The target was the chromosome partitioning protein ParA from a Gammaproteobacteria bacterium.

Target sequence: MKGIEMEKLELQQILQQLKDELADSHFEKATSEQDLKGLIEKIEQALLADEAAVKQALNEPLNDAVLRFEGSHPQLTALLNNISSLLSNLGI

Starting nanobody, numbered sequentially along the chain: QVQLVESGGGLVQPGRSLRLSCAASGYTFSSYAMAWYRQAPGKQRELVASIFAFGSTRYADSVKGRFTISRDNGKNTVYLQMNSLKPEDTAVYYCNVLASDYWGQGTQVTVSS

The two are predicted to dock like this:
Amino acid sequence: MKGIEMEKLELQQILQQLKDELADSHFEKATSEQDLKGLIEKIEQALLADEAAVKQALNEPLNDAVLRFEGSHPQLTALLNNISSLLSNLGI
Amino acid sequence: QVQLVESGGGLVQPGRSLRLSCAASGYTFSSYAMAWYRQAPGKQRELVASIFAFGSTRYADSVKGRFTISRDNGKNTVYLQMNSLKPEDTAVYYCNVLASDYWGQGTQVTVSS
């Protein structure tokens, strides 16, 4: 079994869950939703391009999003933490 | 059972245009980011254009201003409009979905006099 292929498949599934959860979530500030969509696109770009500089730029925004939303959106932050862990396993 | 079928390639003169299509089957891909890649003989496959799940796009510097990626979710199809084609655009073009091992045969684009 190839561990990298399994982690990519799991990351795709969790990313889809994050998109679904974002669609079902309510935000008081439109900029909060916009920021999360932007983070999702950064993750997508890192996976499509496989560029180290783009991948390395994800750590800070992911941590910031977890801290920003952990009190109000615990399901989103759980998914973000899972994404962060899987990206670390892929060398990001 | 995901299938990606590229079409629309051909032999064209420099300065002309082509429109590539990528028909996707499998309903799990409607919200995924998709991209076009190309591979010239003896070179690595390179990312050319991306369209992300929320609709934004990105392009390789070598094609900015000339190529446009677009998406029709109703038809599960992604397009690459290629204008002002140059000989260095000669390659086999592939579409793919985010972080996937699914690759088709691609479609050949040849730009030559």

All structures and binding outcomes here are computed predictions, with no measured affinities behind them.

## Mutant 1: position 58

The first mutant had asparagine in place of the binder's Arg58, a CDR2 residue that lay against the target's Gln45. With this mutation, the binder was predicted to bind far worse than the starting design. No reliable complex emerged, perhaps because asparagine was too short to reach Gln45.

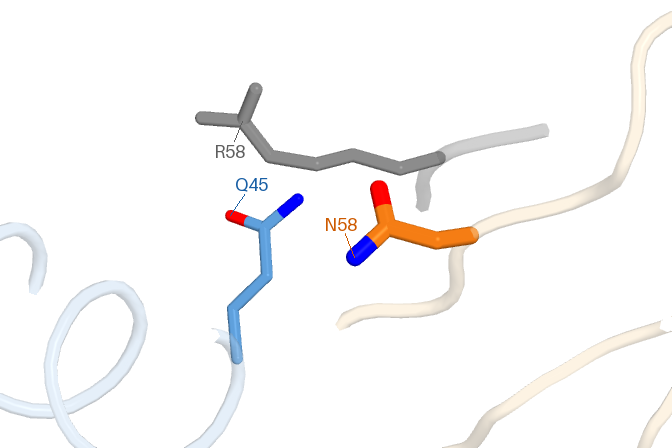
Asparagine (orange) in place of Arg58 (gray), with the target's Gln45 (blue). These views use one predicted model apiece and draw its polar contacts as dashes; the discussion ignores those that don't recur across predictions.

## Mutant 2: position 98

Tyrosine was put in place of Leu98 in CDR3. The leucine touched the target's Glu44, Leu47 and Leu48, and its backbone hydrogen-bonded to Gln12. The mutation rendered the binder far less potent in the prediction. Its placement became uncertain, suggesting that the larger ring did not fit these surroundings, and the starting design was retained.

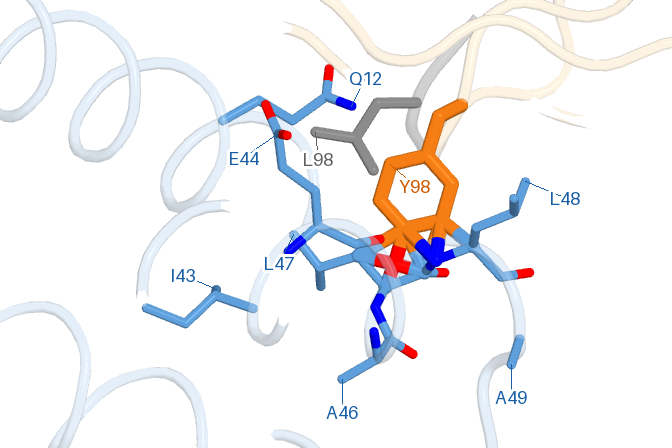
Tyrosine in place of Leu98, with target residues Gln12, Glu44, Leu47 and Leu48.

## Mutant 3: positions 32 and 98

Tyrosine in place of Leu98 was now combined with asparagine in place of Tyr32, a CDR1 residue that only grazed the target's Gln12, Gln16 and Lys19. If tested, this mutant was expected to come out ahead of the starting design, and it became the best design so far.

Asn32 hydrogen-bonded to the target's Gln16 and Lys19, while Tyr98 rested against Gln12, Leu15, Glu44 and Leu47. The backbone of the binder's Phe54 also gained a hydrogen bond to the target's Glu41. Only Asn32 distinguished this mutant from the previous one, so the small amide probably both suited its polar neighbors and made room for Tyr98.

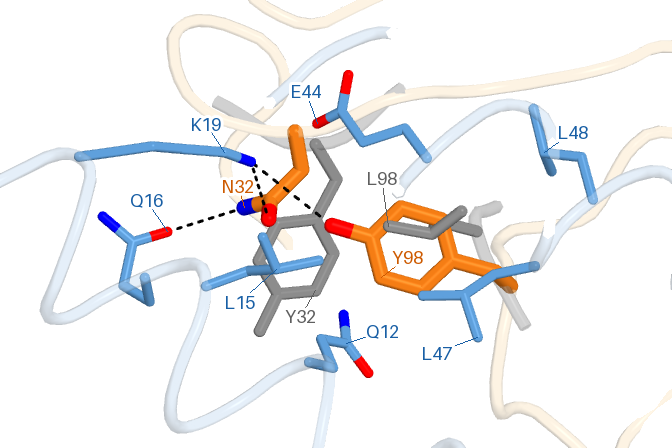
Asparagine in place of Tyr32 and tyrosine in place of Leu98, with target residues Gln12, Leu15, Gln16, Lys19, Glu44 and Leu47.

## Mutant 4: positions 50 and 54

CDR2 received threonine in place of Ser50 and lysine in place of Phe54. The serine brushed the target's Leu48, and the phenylalanine covered Lys37, Ile40 and Glu41. With both mutations, predicted binding was far worse than for the best design so far. No dependable binding mode was found. Lysine may have been repelled by the target's Lys37, but the two effects could not be separated.

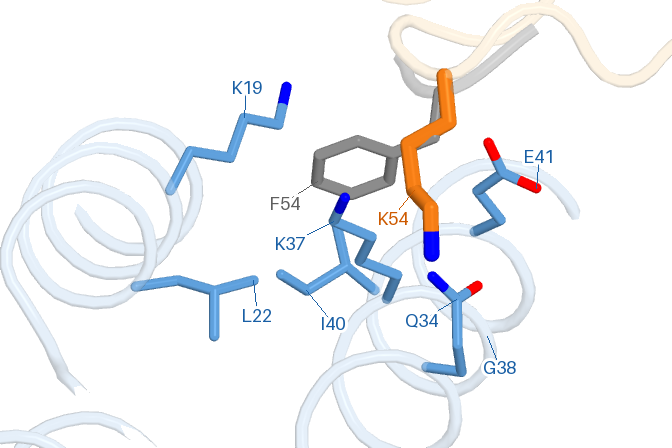
Lysine in place of Phe54, laid onto the earlier design's pose, with target residues Lys37, Ile40 and Glu41.

## Mutant 5: position 52

Leucine was put in place of Phe52, whose ring in CDR2 spanned the target's Glu41, Glu44, Gln45 and Leu48. This rendered the binder more potent in the prediction, and the mutation was carried forward.

Leu52 touched only Glu41 and Gln45. However, the binder's Ser50 gained a hydrogen bond to Gln45 and its Ser56 a backbone hydrogen bond to Glu41, although its Ser31 lost one to the target's Gln16. The smaller side chain probably let CDR2 settle against the helix.

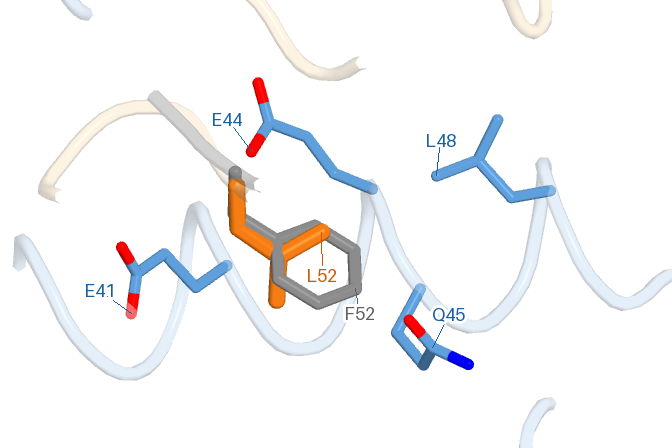
Leucine in place of Phe52, with target residues Glu41, Glu44, Gln45 and Leu48.

## Mutant 6: position 32

This mutant had phenylalanine in place of Asn32, which at this stage hydrogen-bonded to the target's Lys19. It was expected to fall far behind the best design so far. The complex could not be modelled with confidence. The ring could not supply asparagine's hydrogen bond and may have crowded the binder's Tyr98.

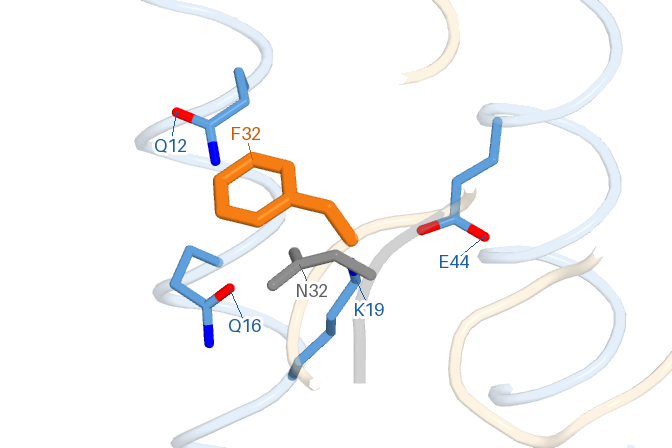
Phenylalanine in place of Asn32, laid onto the earlier design's pose, with target residues Gln12, Gln16 and Lys19.

## Mutant 7: position 98

Isoleucine was put in place of Tyr98, which now contacted the target's Gln12, Leu15, Glu44, Leu47 and Leu48. The binder was predicted to bind about equally well, and tyrosine was kept.

Ile98 retained Glu44, Leu47 and Leu48 but gave up Gln12 and Leu15. Meanwhile, the binder's Asp101 formed a salt bridge with the target's Lys8. An aromatic ring was apparently dispensable if the leucine patch stayed covered.

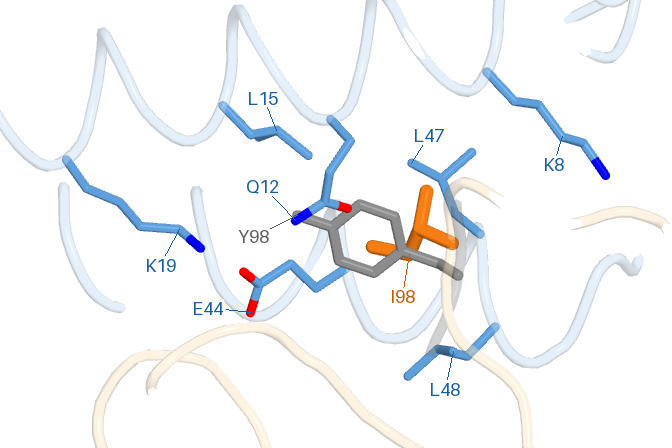
Isoleucine in place of Tyr98, with target residues Gln12, Leu15, Glu44, Leu47 and Leu48.

## Mutant 8: position 32

Tyrosine was restored in place of Asn32, the hydrogen-bond partner of the target's Lys19. The reversion left the binder far less potent by prediction, and it was discarded. As in mutant 2, tyrosines at both 32 and 98 gave no trustworthy complex, supporting the idea that the two rings were incompatible.

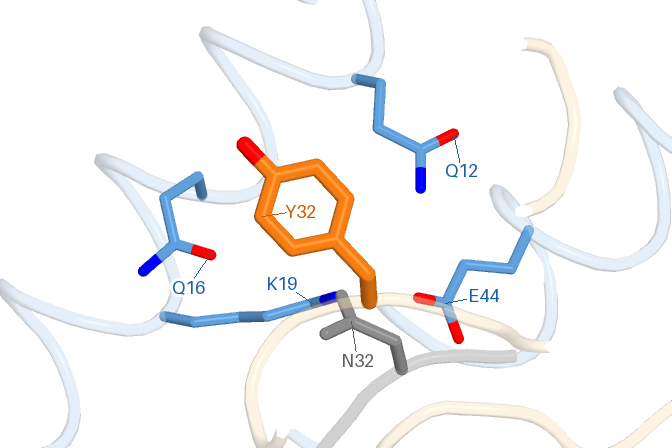
Tyrosine in place of Asn32, with target residues Gln12, Gln16 and Lys19.

## Mutant 9: position 53

Tryptophan was put in place of Ala53 in CDR2. The alanine touched the target's Lys19 and hydrogen-bonded through its backbone to Glu44. The mutant was expected to trail the best design so far by a wide margin.

Trp53 kept both interactions and also reached the target's Leu22 and Ile40, but the binder's Phe54 lost its contact with Ile40. The indole seemed to compete with its neighbor for the same surface.

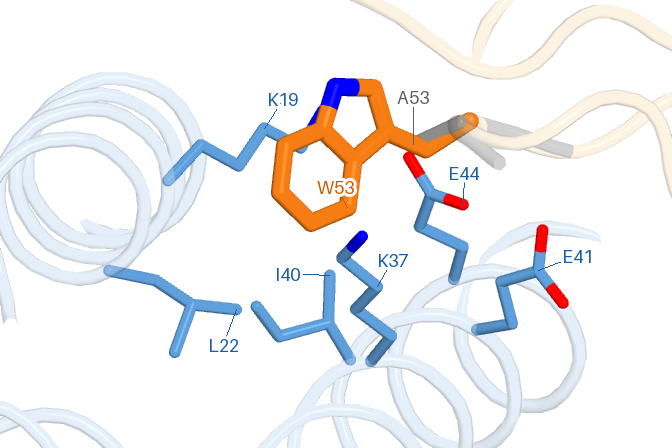
Tryptophan in place of Ala53, with target residues Lys19, Leu22, Ile40 and Glu44.

## Mutant 10: position 33

CDR1 received histidine in place of Ala33, whose methyl group sat against the target's Glu44. With this mutation, the binder was predicted to bind far worse. No convincing complex was obtained, probably because a space suited to a methyl group could not hold a ring.

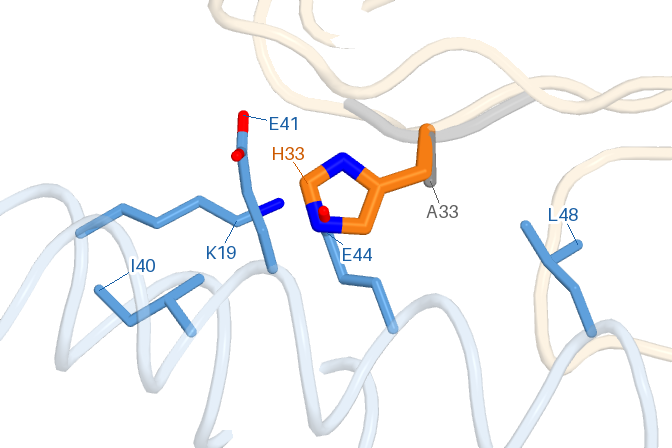
Histidine in place of Ala33, laid onto the earlier design's pose, with target residues Lys19, Glu44 and Leu48.

## Mutant 11: positions 33 and 55

Lysine was put in place of both Ala33, beside the target's Glu44, and Gly55, whose backbone hydrogen-bonded to the target's Glu41. The pair rendered the binder far less potent in the prediction. Despite the complementary charges, its position on the target was unresolved. Either lysine may have been too large, and neither was tried alone.

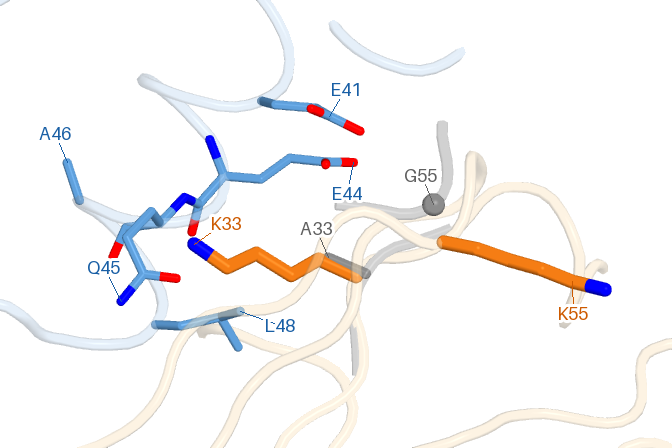
Lysine in place of Ala33 and Gly55, laid onto the earlier design's pose, with target residues Glu41 and Glu44.

## Mutant 12: position 54

This mutant had threonine in place of Phe54, which lay over the target's Lys37, Ile40 and Glu41, with a backbone hydrogen bond to Glu41. It was expected to finish far behind the best design so far. No reliable complex formed in the model. Threonine presumably could not cover Ile40 and the nonpolar stems of the charged residues as the ring had.

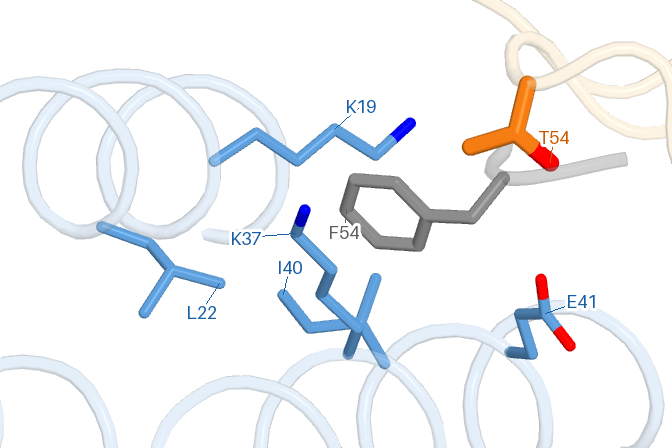
Threonine in place of Phe54, with target residues Lys37, Ile40 and Glu41.

## Mutant 13: position 52

Isoleucine was put in place of Leu52, which rested against the target's Glu41 and Gln45. With this isomer, predicted binding was far worse.

Ile52 touched Glu41 and Glu44, and the binder's Arg58 gained a salt bridge to Glu41. However, the binder's Phe54 and Gly55 lost their backbone hydrogen bonds to Glu41, and its Ala53 left the target's Lys19. Branching next to the backbone probably shifted the loop.

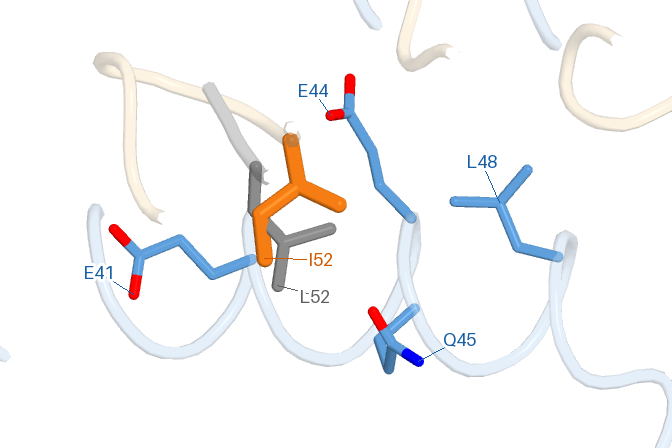
Isoleucine in place of Leu52, with target residues Glu41, Glu44 and Gln45.

## Mutant 14: position 52

Alanine was next put in place of Leu52, again facing the target's Glu41 and Gln45. The mutation made the binder far less potent by prediction.

Ala52 kept both partners, and the binder's Phe54 gained contact with the target's Lys19, so the contacts did not explain the loss. A methyl group may simply have filled too little space.

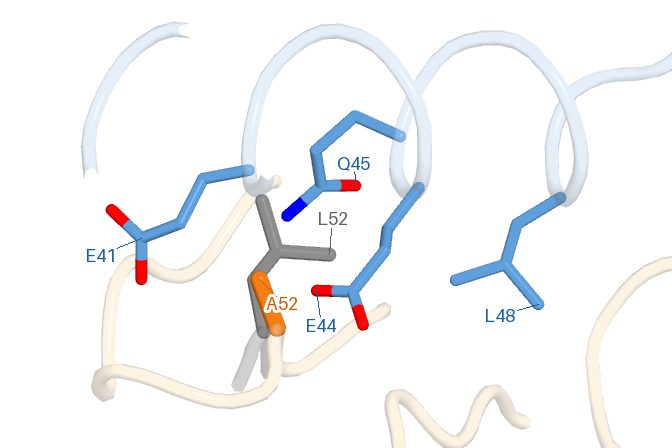
Alanine in place of Leu52, with target residues Glu41 and Gln45.

## Mutant 15: position 101

CDR3 received glutamate in place of Asp101, which touched the target's similarly charged Glu5. The mutant was expected to come out about level with the best design so far, and aspartate was kept.

Glu101 still touched Glu5 but also formed a salt bridge with the target's Lys8. Such a pairing may be worth little beside a like charge.

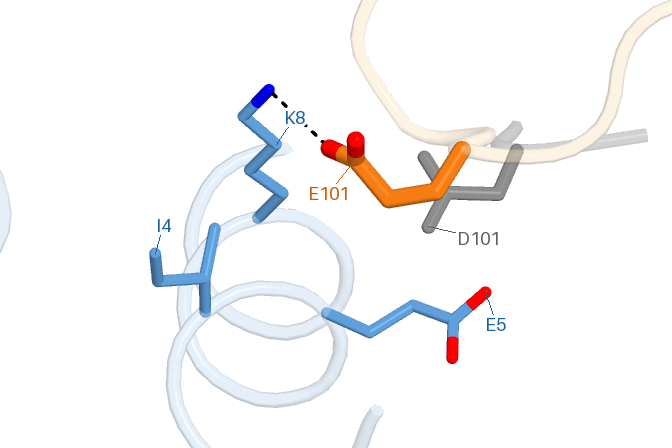
Glutamate in place of Asp101, with target residues Glu5 and Lys8.

## Mutant 16: position 98

Valine was put in place of Tyr98, which stretched from the target's Gln12 and Leu15 to Glu44, Leu47 and Leu48. The binder was predicted to bind worse, and the mutation was dropped.

Val98 reached only Leu48. Nearby contacts rearranged, and the binder's Ala35 and Tyr37 lost their hold on that same leucine. Unlike isoleucine, valine seemed too short to span the patch.

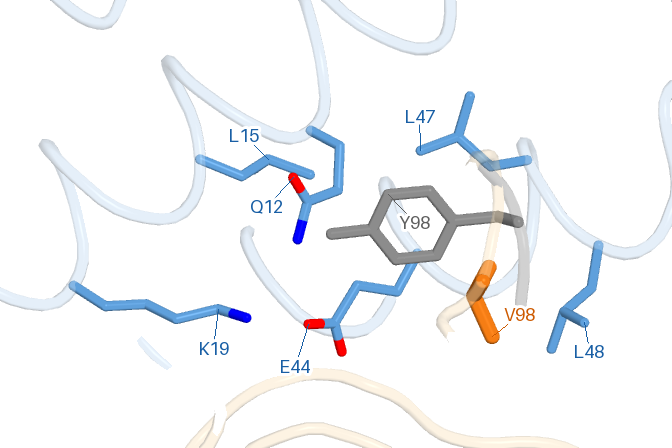
Valine in place of Tyr98, with target residues Gln12, Leu15, Glu44, Leu47 and Leu48.

## Mutant 17: position 53

This mutant had lysine in place of Ala53, which sat against the target's Lys19 with its backbone bonded to Glu44. The mutation rendered the binder far less potent in the prediction. Its binding mode was uncertain. As with tryptophan, size was a likely cause, perhaps compounded by repulsion from Lys19.

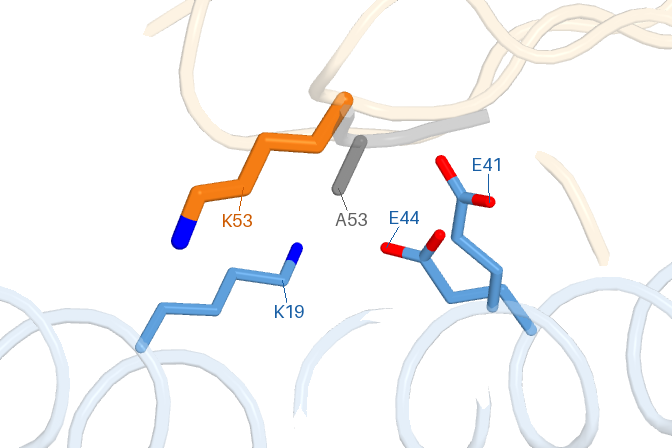
Lysine in place of Ala53, laid onto the earlier design's pose, with target residues Lys19 and Glu44.

## Mutant 18: position 99

Leucine was put in place of Ala99, a CDR3 residue that touched only the target's Gln12. The mutant was expected to come out ahead, and it became the best design so far.

Leu99 nestled among the target's Lys8, Leu11, Gln12 and Leu47. The binder's Tyr98 gained a backbone hydrogen bond to Gln12, and its Asp101 a salt bridge to Lys8. Bridges to Lys8 had brought no net gain in mutants 7 and 15, so the newly covered hydrophobic surface was the likelier cause.

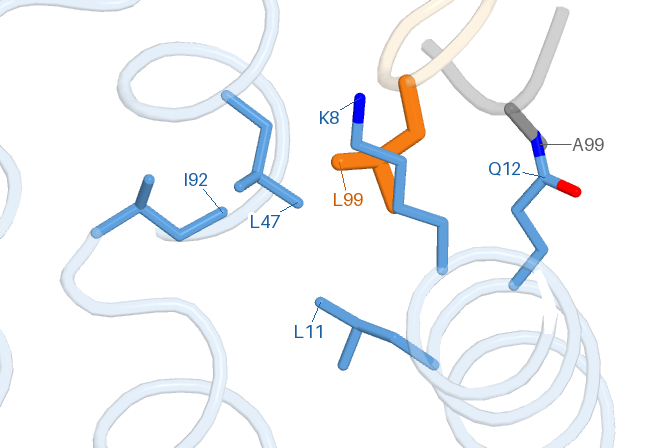
Leucine in place of Ala99, with target residues Lys8, Leu11, Gln12 and Leu47.

## Mutant 19: positions 52 and 53

CDR2 received lysine in place of Leu52 and serine in place of Ala53. The leucine had contacted the target's Glu41 and Gln45, and the alanine Lys19 and Glu44. With both mutations, the binder was predicted to bind far worse, and neither was kept. No credible complex emerged. Added polarity may have disturbed the close fit, although neither mutation could be blamed individually.

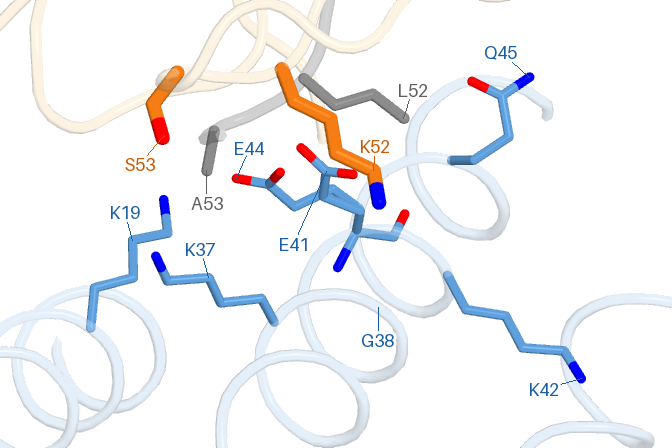
Lysine in place of Leu52 and serine in place of Ala53, laid onto the earlier design's pose, with target residues Lys19, Glu41, Glu44 and Gln45.

## The resulting design

The best design overall was mutant 18: QVQLVESGGGLVQPGRSLRLSCAASGYTFSSNAMAWYRQAPGKQRELVASILAFGSTRYADSVKGRFTISRDNGKNTVYLQMNSLKPEDTAVYYCNVYLSDYWGQGTQVTVSS

It differed from the start at Asn32, Leu52, Tyr98 and Leu99, had a confidently modelled interface, and was predicted to bind far better.

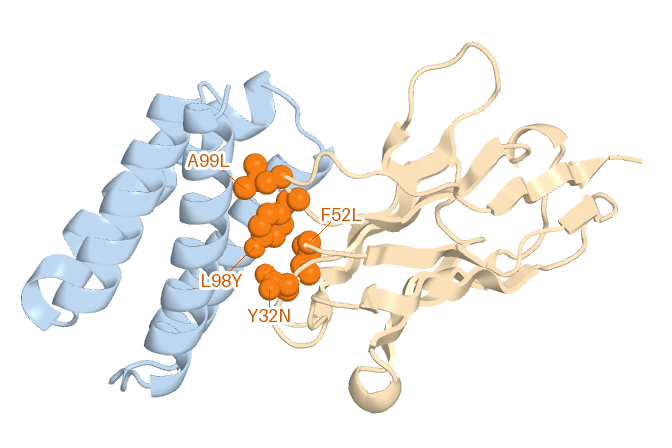
The final complex, with the target pale blue, the binder pale orange and the mutated side chains as orange spheres.

## What the target wanted

The predictions favored hydrophobic CDR3 side chains over the target's Leu11, Leu15, Leu47 and Leu48. Leucine suited binder position 99, and tyrosine or isoleucine suited 98, where valine fell short. Alongside Tyr98, position 32 needed asparagine rather than an aromatic ring, offering hydrogen bonds to the target's Gln16 and Lys19.

In CDR2, the predictions favored leucine at 52, phenylalanine at 54 over the target's Ile40, and arginine at 58 against its Gln45, with the loop's backbone hydrogen-bonded to the target's Glu41 and Glu44. Either acidic residue served at binder position 101.

They disfavored enlarging the binder's Ala33 or Ala53, putting isoleucine or alanine at 52, and giving up the ring at 54. Although the target's surface was rich in glutamate, every mutant that introduced lysine was predicted to bind far worse, suggesting that fit mattered more than added positive charge.